User: Two sequences to start from. The target is a nuclear transport factor 2 family protein from Arthrobacter: MIVRPSPAVVVSAYWAARERGDETAARELLAEDLEWTVVGRHAAVVGTYRGPDQFFNQLVAGNAAVFQPGTAQSRILGIFEDAQQNTVVTHTRKTARTRTGLHFDNEIVTIMTIAHGRIRICREFMDLAEVNRTFGANPPLDPTATGSPAAPVPERKTT
The starting binder is a nanobody: QVQLQESGGGLVQAGGSLRLSCAAAGRIDSIFKVGWFRQAPGKEREFVGTMYVVDGRTYYADSVKGRFIISRDNAKNTVYLQMNSLKPEDTAVYYCAAQVYYTSNPEDYDYWGQGTQVTVSS

Structure prediction before any mutation:
Amino acid sequence: MIVRPSPAVVVSAYWAARERGDETAARELLAEDLEWTVVGRHAAVVGTYRGPDQFFNQLVAGNAAVFQPGTAQSRILGIFEDAQQNTVVTHTRKTARTRTGLHFDNEIVTIMTIAHGRIRICREFMDLAEVNRTFGANPPLDPTATGSPAAPVPERKTT
Amino acid sequence: QVQLQESGGGLVQAGGSLRLSCAAAGRIDSIFKVGWFRQAPGKEREFVGTMYVVDGRTYYADSVKGRFIISRDNAKNTVYLQMNSLKPEDTAVYYCAAQVYYTSNPEDYDYWGQGTQVTVSS
């Protein structure tokens, strides 16, 4: 009887492949219909990347364009699994030196959903102030990112 | 929790072959990779080879590459180390080990077997 790897094993294999620079192995662990979201507003990396090609050609390549080659490292601080929901939470610390000489240091949480032995959905949470400090651009304003203003309600003004 | 038990060690003549087994029990679905290590008396433990469980990829130390082959039988939850063209320098206690989390240190294994002696006579 073949034992299916736990969701945490799938995620571990993905991180191991990324850290050794094996893009072929890493791609095999991503679903073709991958949805990878960097959650947040007003920062260069935020948004949803669909499929492994967009993820690698935009998000990964975008980070590589900012960082000095060979300086980016991710350290796993914790892996937490809910096998019944096929969900893995990772807590990592990513460090790198930017090409402009700054030190990037970010604690990152991912919430990953595993389907058919592959990462299907990832939501990535990080300190976007650190991103803005080291990537150098002011974030664009996103009118929807601040949430809808509460309807202009007289109650606020009458108090 | 993972438990590992090596077997198949023994005395063999130089040039011979021996197959070691590493049987896994417990949370075997949590095993990310299995490694083989060896330790000769008075020496530091030495990496021999590893297998990534998800895709079966294997990697070997230079000293054993081409002579040792890691394989598995998933139905038996067992990983094998086939050792061919054995030399007296291969004499050691052999350990299997399992890692359940990725780390950047290739020798960070969480669970270890008790070891099995391999002796290669000249």
């Amino acid at each position: 009887m073949i034992v299916r790897p736990s969701p945490a094993v799938v995620v571990s294999a993905y991180w191991a492949a990324r850290e050794r620079g094996d893009e072929t192995a890493a791609r095999e662990l991503l679903a073709e219909d991958l949805e990878w979201t960097v959650v947040g507003r007003h920062a260069a990396v935020v948004g949803t990347y669909r499929g492994p090609d967009q993820f690698f050609n935009q998000l990964v390549a975008g980070n590589a364009a900012v960082f000095q080659p060979g300086t980016a490292q991710s350290r796993i601080l914790g892996i937490f699994e809910d096998a019944q929901q096929n969900t893995v939470v990772t807590h990592t610390r990513k460090t790198a030196r930017t090409r402009t000489g700054l030190h990037f240091d970010n604690e990152i949480v991912t919430i990953m959903t595993i389907a058919h032995g592959r990462i299907r959905i990832c939501r990535e949470f990080m300190d976007l102030a650190e991103v803005n400090r080291t990537f150098g651009a002011n974030p664009p304003l996103d009118p929807t990112a601040t949430g809808s203003p509460a309807a202009p309600v007289p109650e606020r003004k009458t108090t | 929790q993972v438990q590992l038990q090596e077997s198949g060690g023994g005395l063999v003549q130089a040039g011979g072959s021996l197959r070691l087994s590493c049987a896994a029990a417990g949370r075997i679905d949590s095993i990310f990779k299995v490694g083989w290590f060896r330790q000769a008396p008075g020496k530091e433990r030495e990496f021999v080879g590893t297998m990534y469980v998800v895709d079966g990829r294997t990697y070997y130390a230079d000293s054993v590459k081409g002579r040792f082959i890691i394989s598995r039988d998933n139905a038996k939850n067992t990983v094998y180390l086939q050792m061919n063209s054995l030399k007296p320098e291969d004499t050691a206690v052999y350990y299997c080990a399992a890692q359940v989390y990725y780390t950047s240190n290739p020798e960070d294994y969480d669970y270890w077997g008790q070891g099995t002696q391999v002796t290669v006579s000249s």
Where does the nanobody sit?

Expert: On the target's first thirty or so residues: the N-terminal loop, then helical surface. Residues are numbered sequentially along each chain. From the nanobody's CDR1, Ile28 packs on target Val3, Asp29 pairs backbone to backbone with Ser6, and Phe32 lies on Ser12, Ala13 and Ala16. From CDR2, Tyr52 covers Ala16, Val54 meets Pro5, Val9 and Ala13, and Arg57 forms a salt bridge with Glu28 despite having Arg20 nearby. From CDR3, Tyr102 packs on Ser12, Trp15, Ala16 and Glu19. Everything here is computed, not measured: the structures are models, and each change in binding is a structure predictor's own judgment of the interface.

User: Take Ile28 to Trp first. What is at stake?

Expert: Ile28 is a CDR1 side chain resting on the target's Val3, one greasy group against another. With Trp there, predicted affinity is lower, and the model no longer settles on a reliable placement, so new contacts can't be read. Trp is also hydrophobic, so its much larger size is the likelier problem. The parent keeps Ile28.

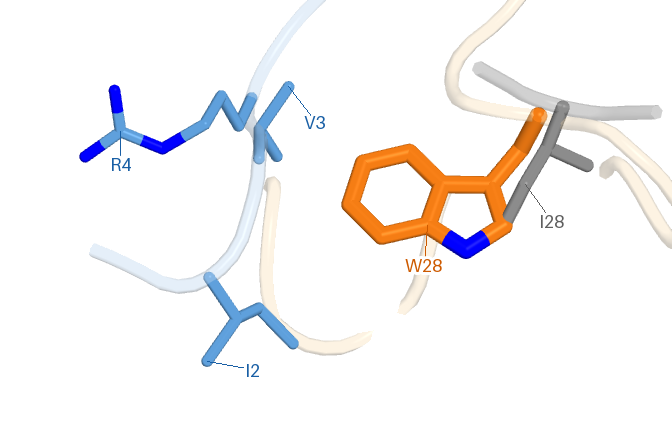
Close-up of Ile28 to Trp, with the old side chain in gray, the new one in orange and target residues Ile2, Val3 and Arg4 in blue. Each close-up shows one of several predicted models, with close polar atoms joined by dashes; the description keeps to bonds found in a majority of the models.

User: Next, a double variant: Tyr59 to Arg in CDR2 and Tyr102 to Trp in CDR3.

Expert: In the parent, Tyr59 only grazes the target's Arg20 and Asp22. Tyr102 does more: besides its packing, its backbone hydrogen-bonds to Ser12. Together the mutations are predicted to be damaging, and the pose becomes unreliable. Arg59 would bring positive charge towards Arg20, which may hurt, but the pair can't be separated. Neither is carried forward.

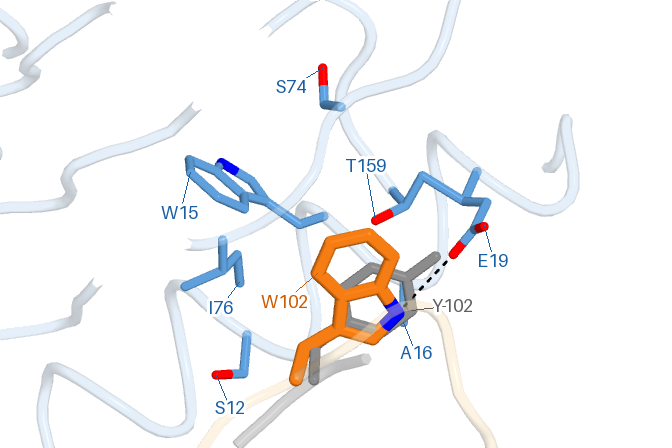
Close-up of Tyr102 to Trp, with target residues including Ser12, Trp15, Ala16 and Glu19.

User: What about Val100 to Leu with Ser104 to Asp, both in CDR3?

Expert: Neither old residue has a steady contact with the target. Predicted binding is improved, and this variant becomes the parent. Leu100 now lightly touches Val9, while Asp104 packs against Arg75 and forms a salt bridge with it. Opposite charges meeting is a plausible reason for the gain, though the two mutations were never tested apart.

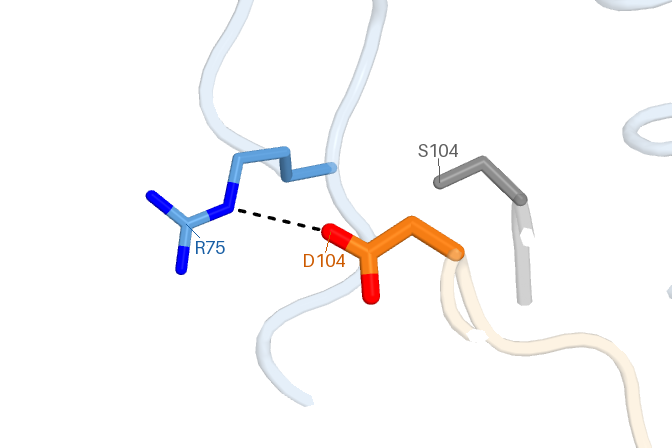
Close-up of Ser104 to Asp, with target residue Arg75.

User: On that new parent, Phe32 to Leu?

Expert: Phe32, in CDR1, spreads over the target's Val9, Ser12, Ala13 and Ala16. Replacing it with Leu is predicted to be advantageous, so Leu32 is carried forward. Oddly, the contacts shrink, to Ser12 and Ala13 alone, so they don't explain the gain. Perhaps a smaller hydrophobic group suits a surface built of small residues.

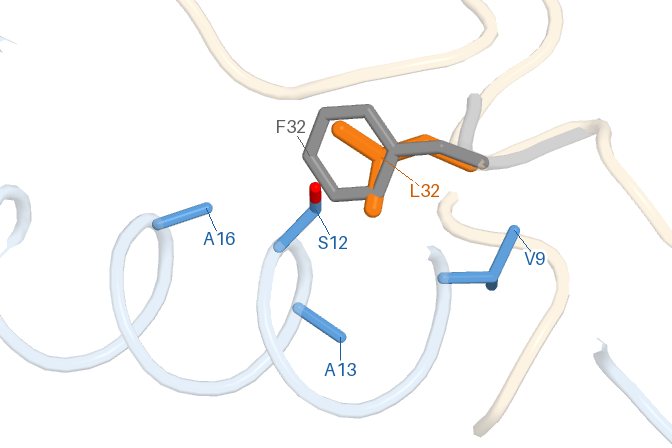
Close-up of Phe32 to Leu, with target residues Val9, Ser12, Ala13 and Ala16.

User: Then Leu32 to Ile, together with Tyr59 to Trp?

Expert: Leu32 packs on Ser12 and Ala13, and Tyr59 now both packs on Arg20 and hydrogen-bonds to it. The combination sends predicted affinity far lower, with no dependable pose. Trp59 may simply be too bulky, but the branched Ile32 could equally be at fault. The parent stays as it was.

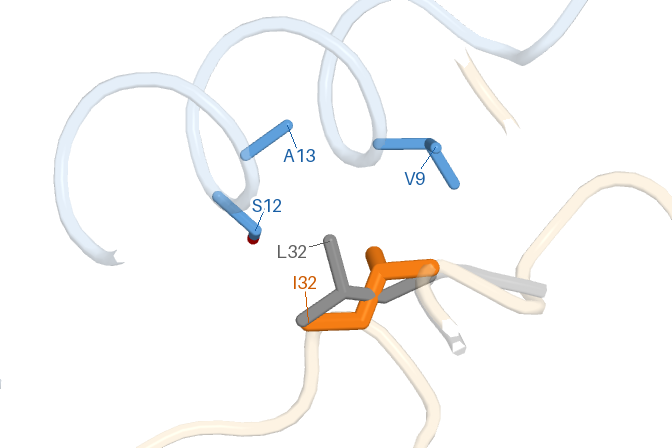
Close-up of Leu32 to Ile, with target residues Val9, Ser12 and Ala13.

User: Another pair: Ser30 to Pro in CDR1 and Arg57 to Tyr in CDR2.

Expert: Ser30 makes only slight contact with Ser6 and Val9. Arg57 is busier, with salt bridges to the target's Asp22 and Glu28 and packing on Ala25, all beside the like-charged Arg20. The variant is predicted to bind far worse, and in a different pose. Pro30 has no steady contact, and Tyr57 packs on Arg20. An uncharged Tyr can't replace those salt bridges, a likely part of the loss, though Pro30 may contribute. Both mutations are dropped.

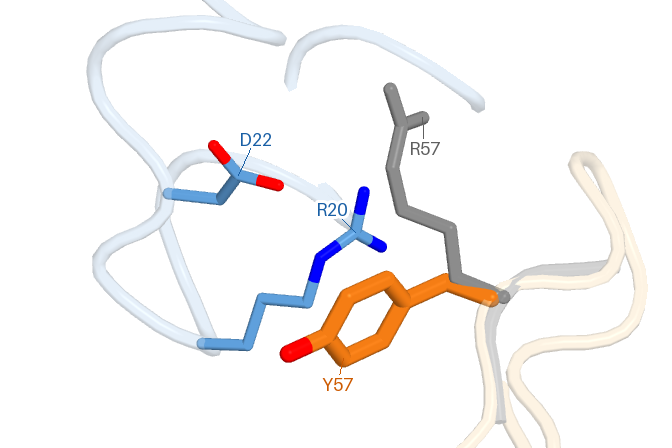
Close-up of Arg57 to Tyr, with the old binder laid onto the new pose and target residues Arg20 and Asp22.

User: Back to CDR3, with Tyr102 to Leu alone.

Expert: In this parent, Tyr102 packs on Ser12, Trp15, Ala16, Glu19 and Ile76, and its backbone hydrogen-bonds to Ser12. Leu is strongly damaging by prediction, and no trustworthy pose remains. Leu keeps some greasy bulk but loses both the aromatic ring and the hydroxyl, so at least one of those probably matters. Tyr102 stays.

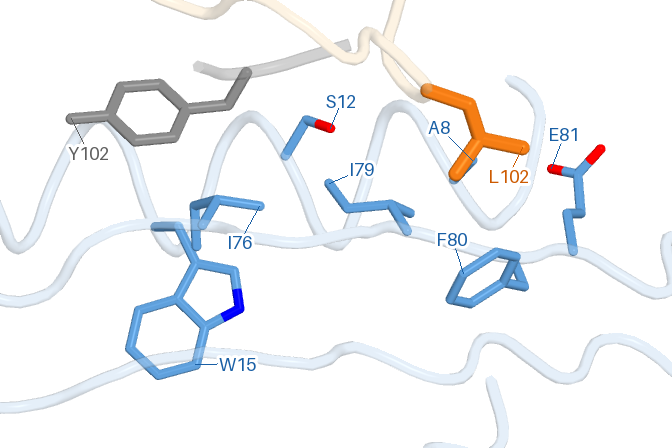
Close-up of Tyr102 to Leu, laid onto the parent's pose, with target residues including Ser12, Trp15 and Ile76.

User: And Tyr52 to Asp, in CDR2?

Expert: Tyr52 packs on the target's Ala16 and Arg20. An acid beside Arg20 might sound attractive, yet predicted binding is severely reduced and the placement is lost. The likely cost is the broad aromatic surface, which Asp can't supply. The parent is unchanged.

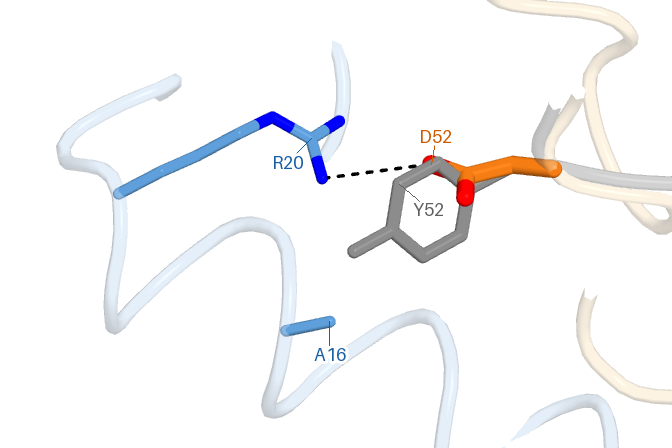
Close-up of Tyr52 to Asp, with target residues Ala16 and Arg20.

User: Would the opposite charge behave differently there, with Tyr52 to Arg?

Expert: The same packing on Ala16 and Arg20 is at stake. Predicted affinity again falls a long way, and again no pose can be relied on. Arg lacks the aromatic ring too, and it probably adds repulsion from Arg20. Tyr52 remains in the parent.

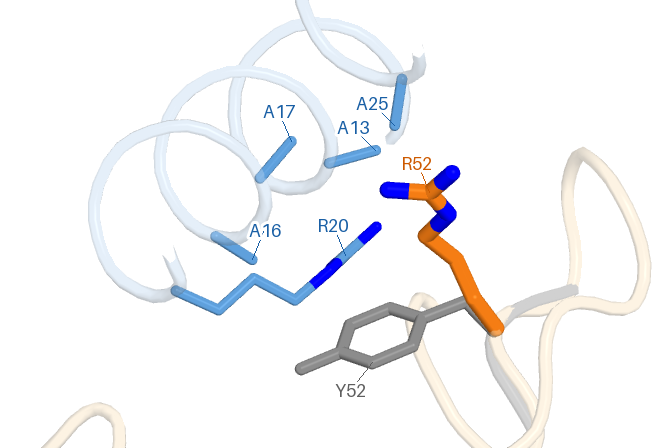
Close-up of Tyr52 to Arg, laid onto the parent's pose, with target residues including Ala16 and Arg20.

User: Tyr102 to Phe is gentler than Leu, since it keeps the ring. What happens?

Expert: The surroundings are those Leu faced: Ser12, Trp15, Ala16, Glu19 and Ile76, plus the backbone bond to Ser12. Phe removes only the hydroxyl, yet the predicted loss is large and the pose is uncertain. That suggests the polar group matters, although the parent's contacts show no hydrogen bond from this side chain and so don't explain it. Tyr102 is kept.

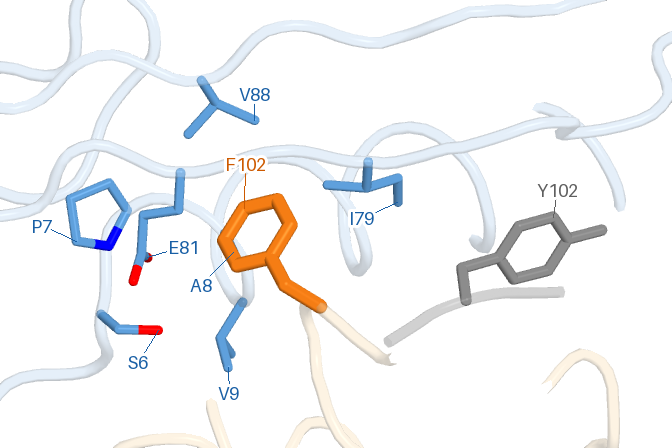
Close-up of Tyr102 to Phe, laid onto the parent's pose, with target residues including Ala8, Val9 and Ile79.

User: Now Leu100 to Lys, also in CDR3.

Expert: Leu100 just brushes the target's Val9 and Ser12. Predicted binding is improved, and Lys100 joins the parent. Lys100 itself has no steady contact; the changes are next door. Tyr101 now packs on Val9, and its backbone takes over the hydrogen bond to Ser12. Tyr102 gives up that bond and its packing on Ser12 and Ala16, while its side chain gains a hydrogen bond to the backbone of Leu77. A charged Lys may be more at ease in water than Leu, but the contacts don't show why the neighbors shift.

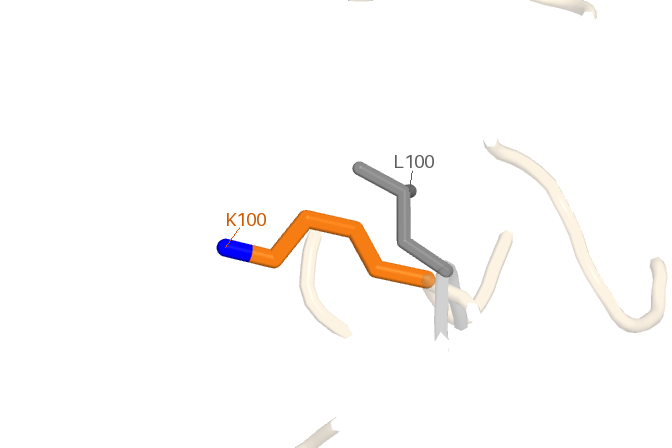
Close-up of Leu100 to Lys, with no target residue close enough to be drawn.

User: With that parent, Arg57 to Gly tests the position alone.

Expert: Arg57 still holds its salt bridges to Asp22 and Glu28 and packs on Ala25. Losing it is predicted to be very damaging. Gly57 touches nothing steadily. Val54 gains Pro5 but loses Leu29, Asp55 picks up a salt bridge with Arg20, Asp29 leaves Val3, and Tyr59 loses its hydrogen bond to Asp22. The missing positive charge is the likely reason, as the new Asp55 bridge evidently doesn't compensate. Arg57 stays.

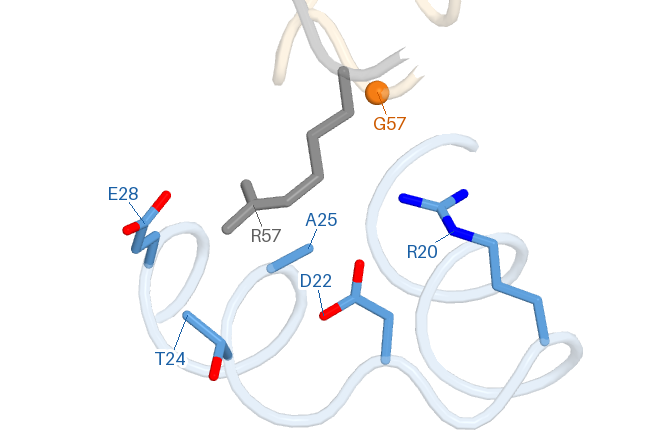
Close-up of Arg57 to Gly, with target residues Arg20, Asp22, Thr24, Ala25 and Glu28.

User: Ile28 to Tyr with Tyr102 to Ser?

Expert: Ile28 sits on Val3. Tyr102 now packs on the target's Ile76, Leu77, Gly78 and Ile79, and its side chain hydrogen-bonds to Leu77's backbone. The double variant is far weaker by prediction, without a usable pose. Ser102 is too small to replace that packing, a probable contributor, but Tyr28's share is unknown. Neither mutation enters the parent.

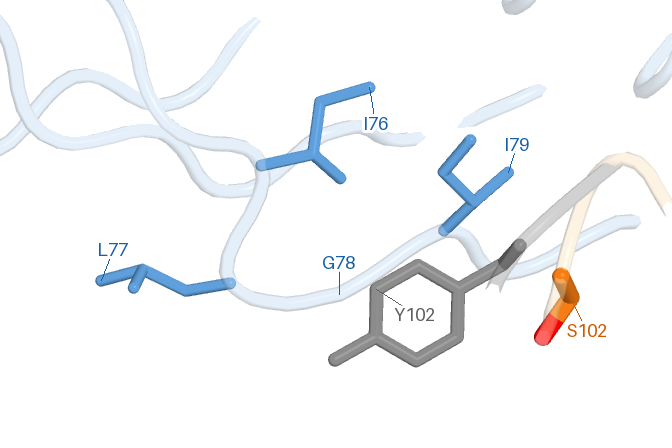
Close-up of Tyr102 to Ser, laid onto the parent's pose, with target residues Ile76, Leu77, Gly78 and Ile79.

User: And Asp29 to Ile with Tyr102 to Trp?

Expert: Asp29 packs on Val3 and bonds to Ser6 through its backbone, while Tyr102 has the strand contacts just described. Predicted affinity drops sharply, and the model finds no firm placement. Trp keeps an aromatic surface but is larger and lacks Tyr's hydroxyl, which may count against it. Ile29 is an equal suspect, so the parent holds.

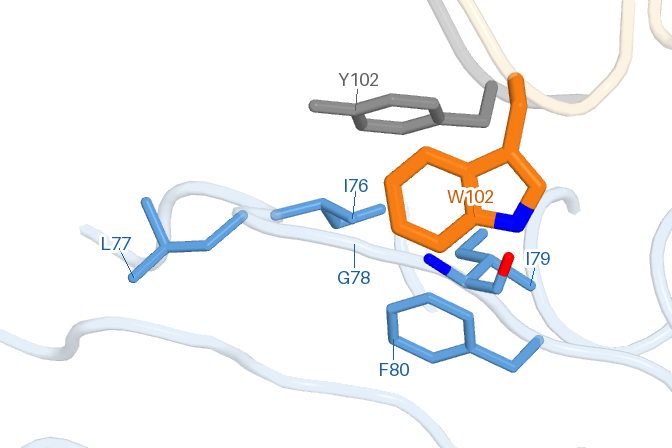
Close-up of Tyr102 to Trp, laid onto the parent's pose, with target residues including Ile76, Leu77, Gly78 and Ile79.

User: What does Tyr101 to Gly do?

Expert: Tyr101 packs on the target's Ala8, Val9 and Ile79, and its backbone hydrogen-bonds to Ser12. Gly is predicted to be highly damaging, and the pose can't be trusted. Gly still has a backbone, so the missing side chain, with its hydrophobic packing, is the likelier loss. Tyr101 is retained.

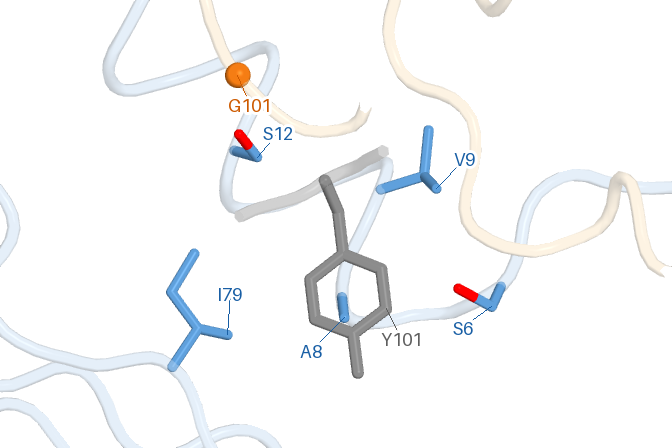
Close-up of Tyr101 to Gly, laid onto the parent's pose, with target residues including Ala8, Val9, Ser12 and Ile79.

User: Tyr101 to Phe, then, combined with Tyr52 to Arg?

Expert: Tyr101 has those same contacts, and Tyr52 covers Ala16 and Arg20. The pair is predicted to bind much less well, again with no settled pose. Arg52 was costly by itself in an earlier parent and may account for this, so Phe101 can't be judged. Both are left out.

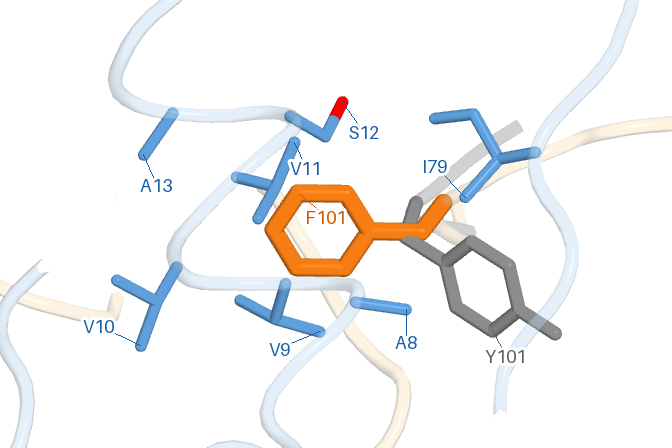
Close-up of Tyr101 to Phe, laid onto the parent's pose, with target residues including Ala8, Val9, Ser12 and Ile79.

User: Tyr52 to Ile swaps in a hydrophobic residue instead of a charge.

Expert: It faces the same Ala16 and Arg20. Even so, predicted binding is greatly reduced and the placement is unreliable. Greasiness alone seems insufficient; like Asp and Arg, Ile lacks the aromatic ring. Tyr52 stays put.

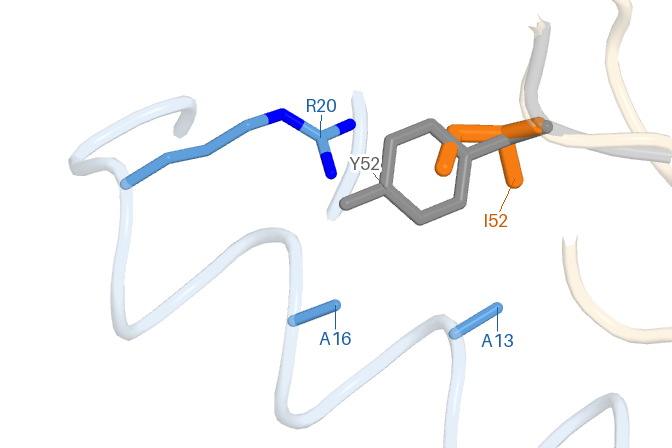
Close-up of Tyr52 to Ile, laid onto the parent's pose, with target residues Ala13, Ala16 and Arg20.

User: And Tyr59 to Phe?

Expert: Tyr59 packs on Arg20 and hydrogen-bonds to Arg20 and Asp22. Phe is predicted to be tolerated, with affinity essentially unchanged. Phe59 loses the hydrogen bonds but still packs on Arg20, so the aromatic ring probably does most of the work. With no gain, the parent keeps Tyr59.

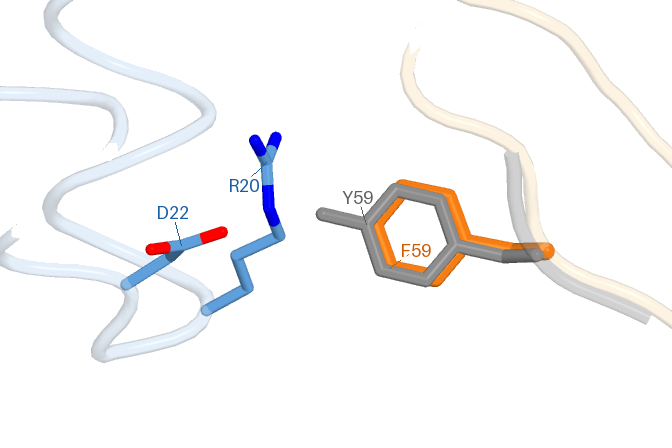
Close-up of Tyr59 to Phe, with target residues Arg20 and Asp22.

User: Which design is best overall, and what does it carry?

Expert: The parent from Leu100 to Lys. Relative to the start it has Phe32 to Leu, Val100 to Lys and Ser104 to Asp. It is predicted to bind far better than the start, with a confident modelled interface. Its sequence: QVQLQESGGGLVQAGGSLRLSCAAAGRIDSILKVGWFRQAPGKEREFVGTMYVVDGRTYYADSVKGRFIISRDNAKNTVYLQMNSLKPEDTAVYYCAAQKYYTDNPEDYDYWGQGTQVTVSS

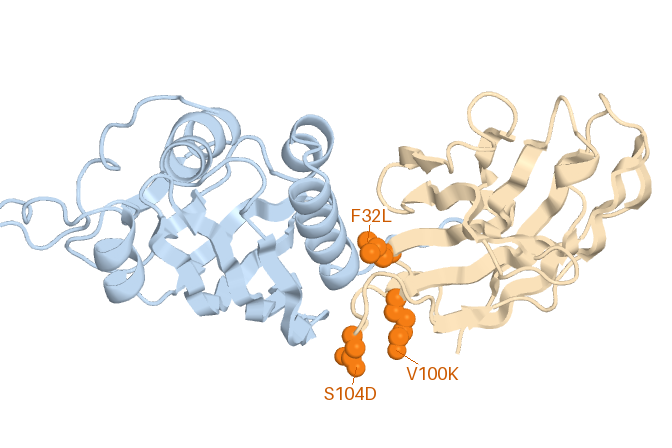
The whole final complex, with the target in pale blue, the binder in pale orange and the side chains that differ from the start as orange spheres.

User: So what does this target want from a binder?

Expert: The predictions favor aromatic side chains at three places. Tyr52 should cover Ala16 and Arg20; Asp, Arg and Ile each fail there alone. Tyr101 should fill the patch of Ala8, Val9 and Ile79, where Gly fails. Tyr102 should reach the strand at Ile76 to Ile79 with its hydroxyl intact, since Leu and Phe each cost heavily, though both were tried before that strand contact formed fully.

They also favor a positive charge at position 57, facing Asp22 and Glu28: Gly alone is very costly. Position 59 needs a ring over Arg20 more than a hydroxyl. Near the small residues Ser12 and Ala13, Leu32 is preferred to Phe, and against Val3, Ile28 is preferred to the bulkier Trp.

Lys100 helps without touching the target. Asp104 is less certain: it arrived with another mutation, and its salt bridge to Arg75 is not among the final design's main contacts. Other verdicts from paired mutations, such as Ile29, Pro30 and Trp59, also remain open. What the predictions advise against is trimming the tyrosines at 52, 101 and 102, or removing the charge at 57.